Nanobody substitutions against an ArpU family phage packaging/lysis transcriptional regulator

Target, the Ligilactobacillus regulator or possibly one domain of it: MNDKEKEIIKQVKRFFYKDYPKYKQLSVFADLSSVNFDGVKSSSNINHQEQRMVKAIEAKNIVEMVNTIIDNICDSRYKTILKKCYLQNVPKWQVENELMYSHSTFYKLQNEALLLFAELFNKIIEVTI

Starting nanobody: QVQLVESGGGSVQAGGSLRLSCAASGVKRPINVMGWFRQAPGKQREFVAAISWWNGKTYYADSVKGRFTITRDNAKNTMYLQMDSLKPEDTAVYYCNASIIPRLGFLEKYWGQGTQVTVSS

Predicted starting complex, target first:
Amino acid sequence: MNDKEKEIIKQVKRFFYKDYPKYKQLSVFADLSSVNFDGVKSSSNINHQEQRMVKAIEAKNIVEMVNTIIDNICDSRYKTILKKCYLQNVPKWQVENELMYSHSTFYKLQNEALLLFAELFNKIIEVTI
Amino acid sequence: QVQLVESGGGSVQAGGSLRLSCAASGVKRPINVMGWFRQAPGKQREFVAAISWWNGKTYYADSVKGRFTITRDNAKNTMYLQMDSLKPEDTAVYYCNASIIPRLGFLEKYWGQGTQVTVSS
Repeated sequence: MNDKEKEIIKQVKRFFYKDYPKYKQLSVFADLSSVNFDGVKSSSNINHQEQRMVKAIEAKNIVEMVNTIIDNICDSRYKTILKKCYLQNVPKWQVENELMYSHSTFYKLQNEALLLFAELFNKIIEVTI
Repeated sequence: QVQLVESGGGSVQAGGSLRLSCAASGVKRPINVMGWFRQAPGKQREFVAAISWWNGKTYYADSVKGRFTITRDNAKNTMYLQMDSLKPEDTAVYYCNASIIPRLGFLEKYWGQGTQVTVSS
């Protein structure tokens, strides 16, 4: 595995650790019905609620794109690793045991799955133009 | 460089209709969400409608539900807002907004210059 591929894997892991949880948390507010009953009742907060709603819509779209990418992966090994390890946050040792993979086989498949995700994410972005 | 150009604004009597367009040019990466906001004189900018580019799902402010319809044309990178049963309260400058998906990272957001909609009694 070359240095470029290692950097891509690092970026995908960072996305799942840093960015995706933020998008998922924000996506909950895409339904406007849940926003009006906070302890903040001042008239100055109407603009903030609309900004939060727009951010929620944007985040929900990202979450749906990620789920769609992973759900459409044909190789069930890659799909399972991505769902369990990176969407459901199941510990890697537990996924290794559940799938009955050797340590070396699991890390090979995980790296391949992360590279595939990066390719599909970028390709879907380019194709939807 | 991404540019958003609104068109279709104008003056109409109450109960009339207008159709706004927003064309995105210079888009190198896919659109995430496009939307319409409006600002009346002396008021804060408020959300009107949005559409998710990937799946076409739509969102509306309560004040416009049932009267306004947002649509998209993916091939032209263009969003539309059909405004029916217009009221004087809909008078505002309407702004197009887009978020663009960069490679694995933060969303980039862009605004148009606005188009005036005037609804007279």

The site was mostly helical. Binder CDR1 and CDR2 met the target stretch from I57 to T68, including the polar E58 and N61, while the framework covered target E50, M53 and V54. CDR3 reached a hydrophobic patch formed by target F15, I62, M65, F121 and I125.

Residues are numbered sequentially along each chain, not by an antibody scheme. Every substitution was in the binder, and each mutant was compared with the parent sequence, meaning the best design so far. All structures and binding effects were computed, and none has been tested experimentally.

K57R, in CDR2, left predicted binding about the same and was not kept. Arginine added a salt bridge to target E64 but, like lysine, sat near the positive target K60. That lingering repulsion may have limited any benefit.

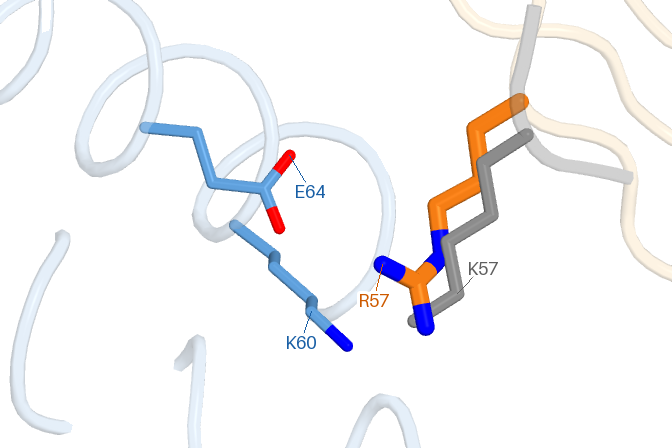
K57R, with the old side chain in gray, the new one in orange and target K60 and E64 in blue. Dashes in these pictures mark polar contacts in a single prediction; the text follows the consensus of the predictions, so the two can differ.

S52F, also in CDR2, was predicted to diminish binding. Serine had only grazed target I57 and N61, and the mutant could not be placed reliably. A phenyl ring was probably too bulky for the space beside the helix.

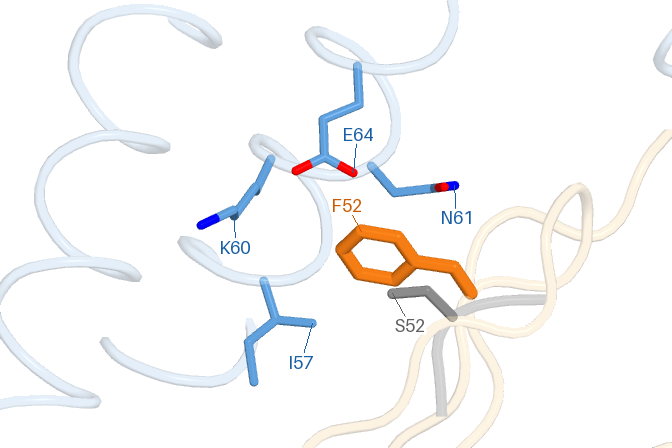
S52F beside target I57, K60, N61 and E64.

L104M, in CDR3, came out level in the prediction, so leucine stayed. Leucine had rested against target F15 and F121, whereas methionine lay against target Q11 and R14. Packing along their side-chain carbons may have compensated for leaving the aromatic rings.

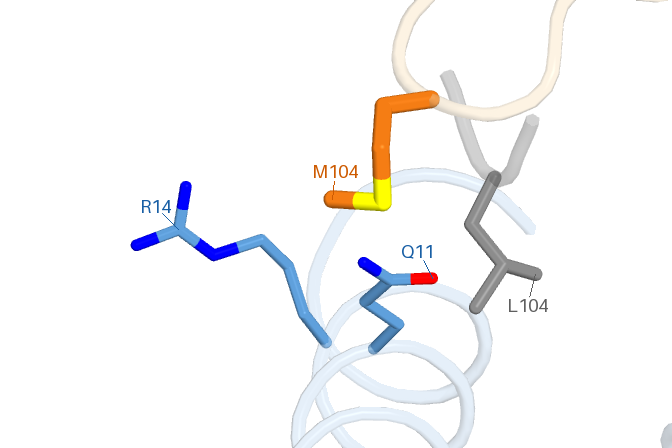
L104M near target Q11 and R14, with the old binder laid onto the new pose.

With L104P, the modelled interaction was essentially unchanged, and the parent sequence stood. Proline kept leucine's contacts with target F15 and F121, suggesting that a compact nonpolar ring could do similar work.

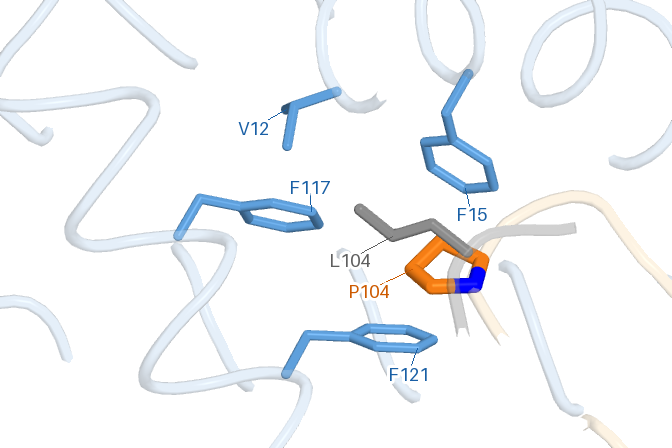
L104P with target V12, F15, F117 and F121.

N32T+Y59L+G105M, spanning all three CDRs, came out behind in the prediction. In the parent sequence, N32 had hydrogen-bonded to target N61 and the E58 backbone, Y59 had leaned on target I57, and the G105 backbone had bonded to target Y23. The mutant had no dependable binding geometry, and the loss could not be assigned to any one substitution.

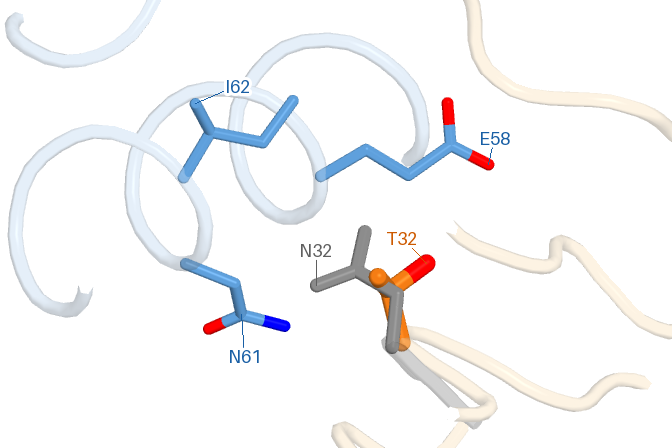
N32T with target E58, N61 and I62.

W54I, in CDR2, was predicted to boost binding and entered the parent sequence. Tryptophan had lain across target M65 and T68, while isoleucine settled against target N61. Binder N32 gained packing against target E58, and the backbones of binder R45 and F47 bonded to target N47. In exchange, binder F37 left target V54, and the hydrogen bonds from binder F47 to target E50 and binder N55 to target E64 disappeared. The smaller side chain may have let the nanobody seat better along the helix.

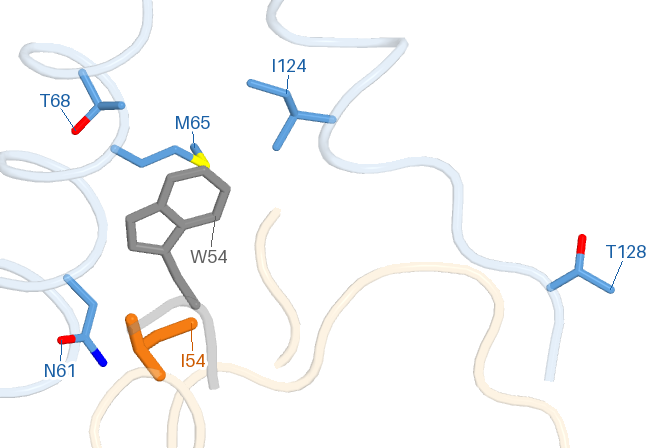
W54I with target N61, M65, T68, I124 and T128.

L104D made the modelled interaction much weaker. Leucine had by now nestled among target V12, F15, A118 and F121, and no trustworthy pose emerged with aspartate. Stripping water from a carboxylate to bury it in this nonpolar patch would probably be costly.

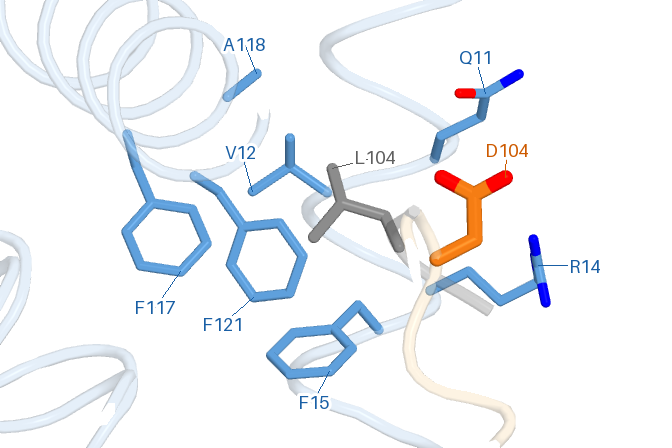
L104D laid onto the earlier design's pose, near target V12, F15, A118 and F121.

L104I fell behind the parent sequence in the prediction. Isoleucine retained target V12, F15 and F121, lost A118 and picked up Q11 and F117. Those contacts did not explain the decline, although branching nearer the backbone may have fitted less comfortably.

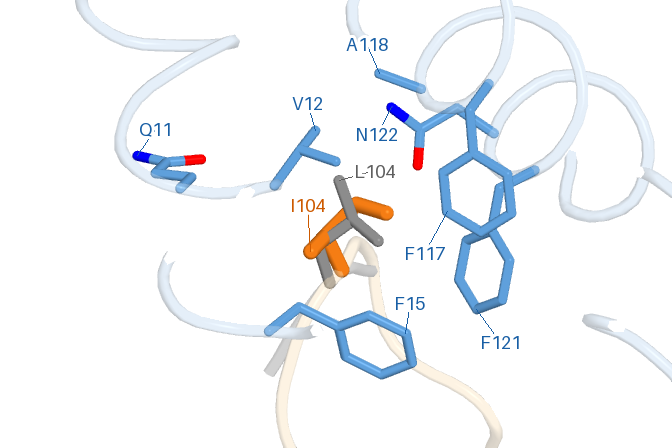
L104I among target Q11, V12, F15, F117, A118 and F121.

V33A+S52T+K109S, with one substitution in each CDR, was predicted to diminish binding sharply. Binder V33 had packed against target I57 and E58, S52 had hydrogen-bonded to target N61, and K109 had formed a salt bridge with target E58. The mutant's placement was uncertain. Reduced packing, crowding by threonine's methyl group or the missing positive charge could each have contributed.

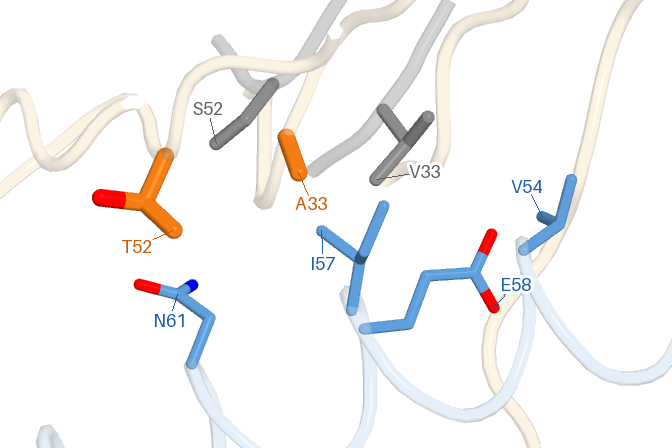
V33A+S52T with target V54, I57, E58 and N61.

The modelled interaction got weaker with G105S, in CDR3. Glycine's backbone had hydrogen-bonded to target Y23, whereas serine merely brushed target D19 and Y23. Binder L107 also lost its packing against Y23, and binder D62 came near the like-charged target D38. Glycine may have allowed a loop shape that a side chain disturbed.

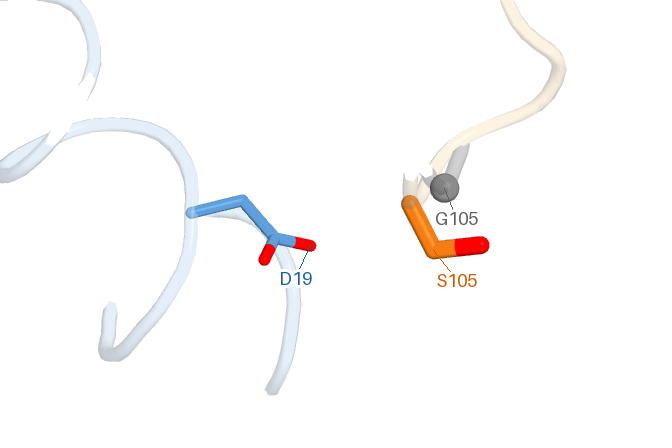
G105S beside target D19.

N32G, in CDR1, came out far behind in the prediction. Asparagine had fitted against target E58 and N61, bonding to the E58 backbone and engaging N61 through both its side chain and its backbone. No convincing complex was obtained with glycine, which removed the amide and probably loosened the loop.

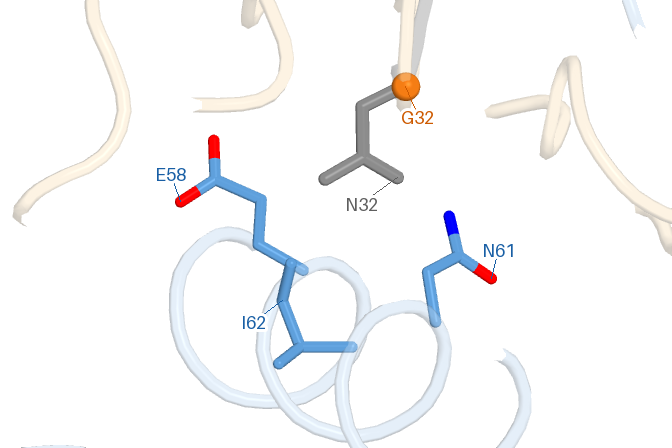
N32G with target E58, N61 and I62.

I54F+P102V+F106L, in CDR2 and CDR3, made the modelled interaction stronger and became the parent sequence. Binder residue 54 moved from target N61 onto E64, M65 and T68. Binder P102 had only skimmed the target, and valine found no consistent partner. Binder F106 had lightly touched target D19 and Y23, and leucine just reached Y23. The pose shifted, reversing the neighboring contact gains and losses seen with W54I. This mutant alone could not show which substitution helped.

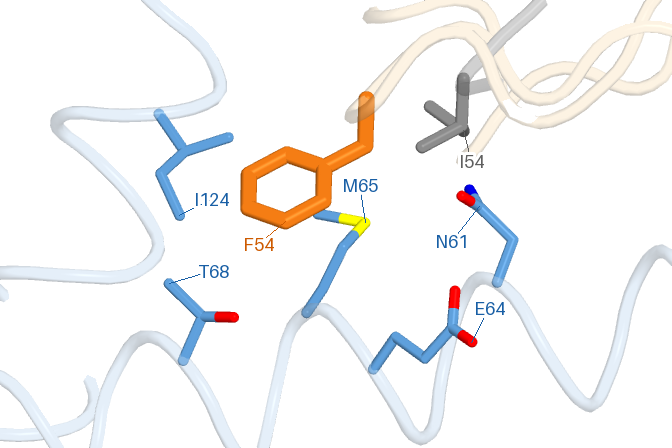
I54F with target N61, E64, M65, T68 and I124.

F54I came out ahead in the prediction and was carried forward. Isoleucine left target E64, M65 and T68 for N61. Binder N32 regained packing against target E58, and binder S52 and Q44 hydrogen-bonded to target N61 and N47, respectively, although binder G105 lost its bond to target Y23. Isoleucine had now outperformed both aromatic residues here. The preceding gain therefore appeared to belong to P102V+F106L as a pair, though their sparse contacts did not explain it.

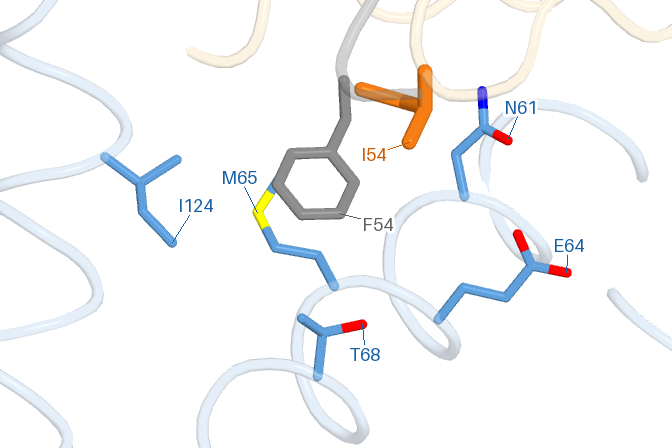
F54I with target N61, E64, M65, T68 and I124.

V102L, in CDR3, made no appreciable difference to predicted binding, and valine was retained. Both side chains made only glancing contact with target I125, so the extra carbon apparently had little to engage. A salt bridge between binder K57 and target D31 vanished without evident cost.

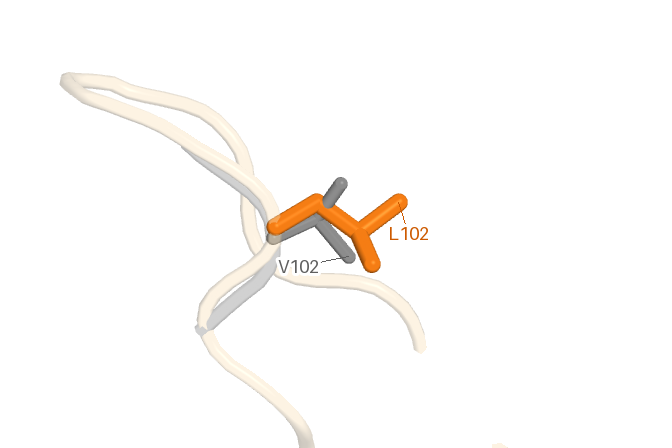
V102L, with no target residue close enough to be drawn.

L104F was predicted to diminish binding. Like leucine, phenylalanine contacted target V12, F15 and F121, but it traded F117 for Q11 and A118. The bond from binder G105 to target Y23 returned without rescuing the mutant. The contacts offered no clear cause, but the large, rigid ring may have matched the patch less well.

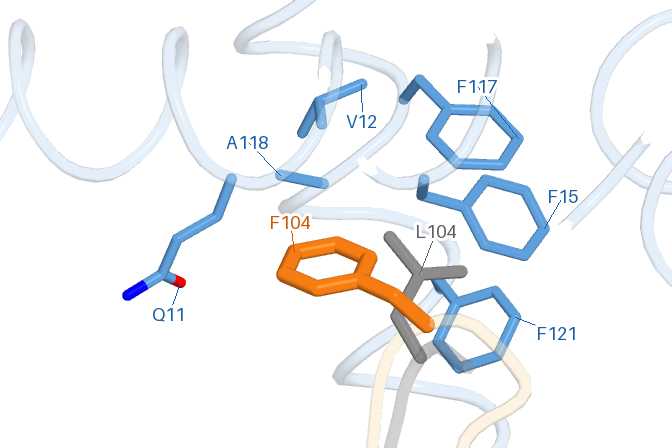
L104F among target Q11, V12, F15, F117, A118 and F121.

R29K, in CDR1, tied with the parent sequence in the prediction and was not adopted. Arginine had hovered at the edge of target I125, E126 and T128, while lysine formed a salt bridge with E126. Such pairs often add little when water competes for both charges, which may have applied here.

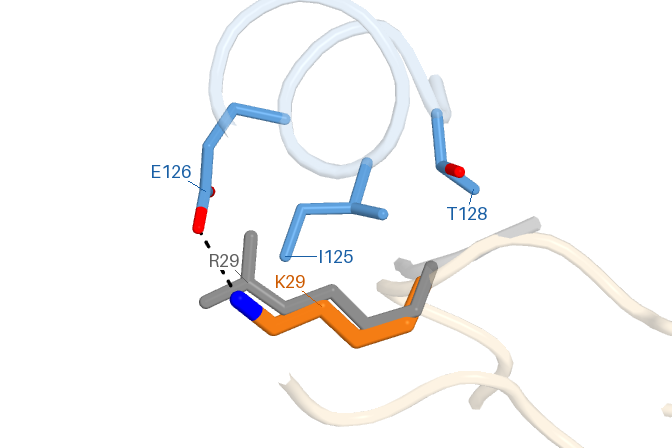
R29K near target I125, E126 and T128.

With P30A, also in CDR1, the modelled interaction got stronger, and the substitution was kept. Alanine preserved proline's packing against target I125 and added a backbone-to-backbone hydrogen bond with it. Unlike proline, alanine has a backbone NH and no constraining ring, and either difference could have enabled this pairing. Binder I101 also gained packing against target F121, while binder V33 lost its packing against target E58.

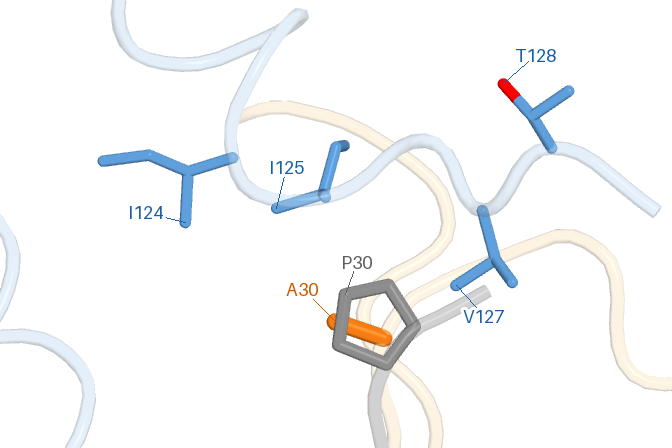
P30A with target I124, I125, V127 and T128.

The best design overall carried P30A+W54I+P102V+F106L. It came out far ahead of the starting nanobody in the prediction, with a confidently modelled interface.

Final nanobody: QVQLVESGGGSVQAGGSLRLSCAASGVKRAINVMGWFRQAPGKQREFVAAISWINGKTYYADSVKGRFTITRDNAKNTMYLQMDSLKPEDTAVYYCNASIIVRLGLLEKYWGQGTQVTVSS

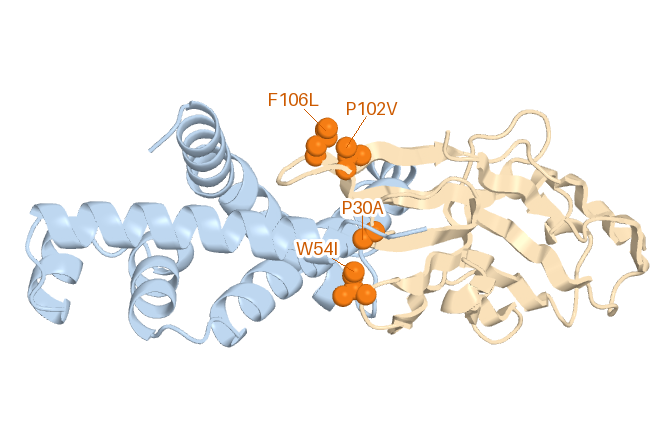
The whole final complex, with the target in pale blue, the binder in pale orange and side chains that differ from the start as orange spheres.

Against this target, the predictions favored a polar center with hydrophobic packing on either side. At the center, binder N32 supplied an amide for target N61 and the E58 backbone, and a small S52 also bonded to N61. Binder S99 and the positive K109 partnered target E58, though neither was varied alone. On one side, binder I101 and L104 covered the nonpolar patch around target F121. Leucine suited position 104, with methionine and proline tolerated in the starting background. On the other, aromatic binder F37, F47 and Y59 covered target M53, V54 and I57, with their individual contributions untested.

The predictions also preferred isoleucine to an aromatic residue at binder position 54, alanine to proline at 30, glycine at 105, and V102 together with L106. They argued against aspartate, isoleucine or phenylalanine at binder position 104, a bulky ring at 52 and removal of the N32 side chain. Extra salt bridges from binder positions 29 and 57 brought no predicted gain.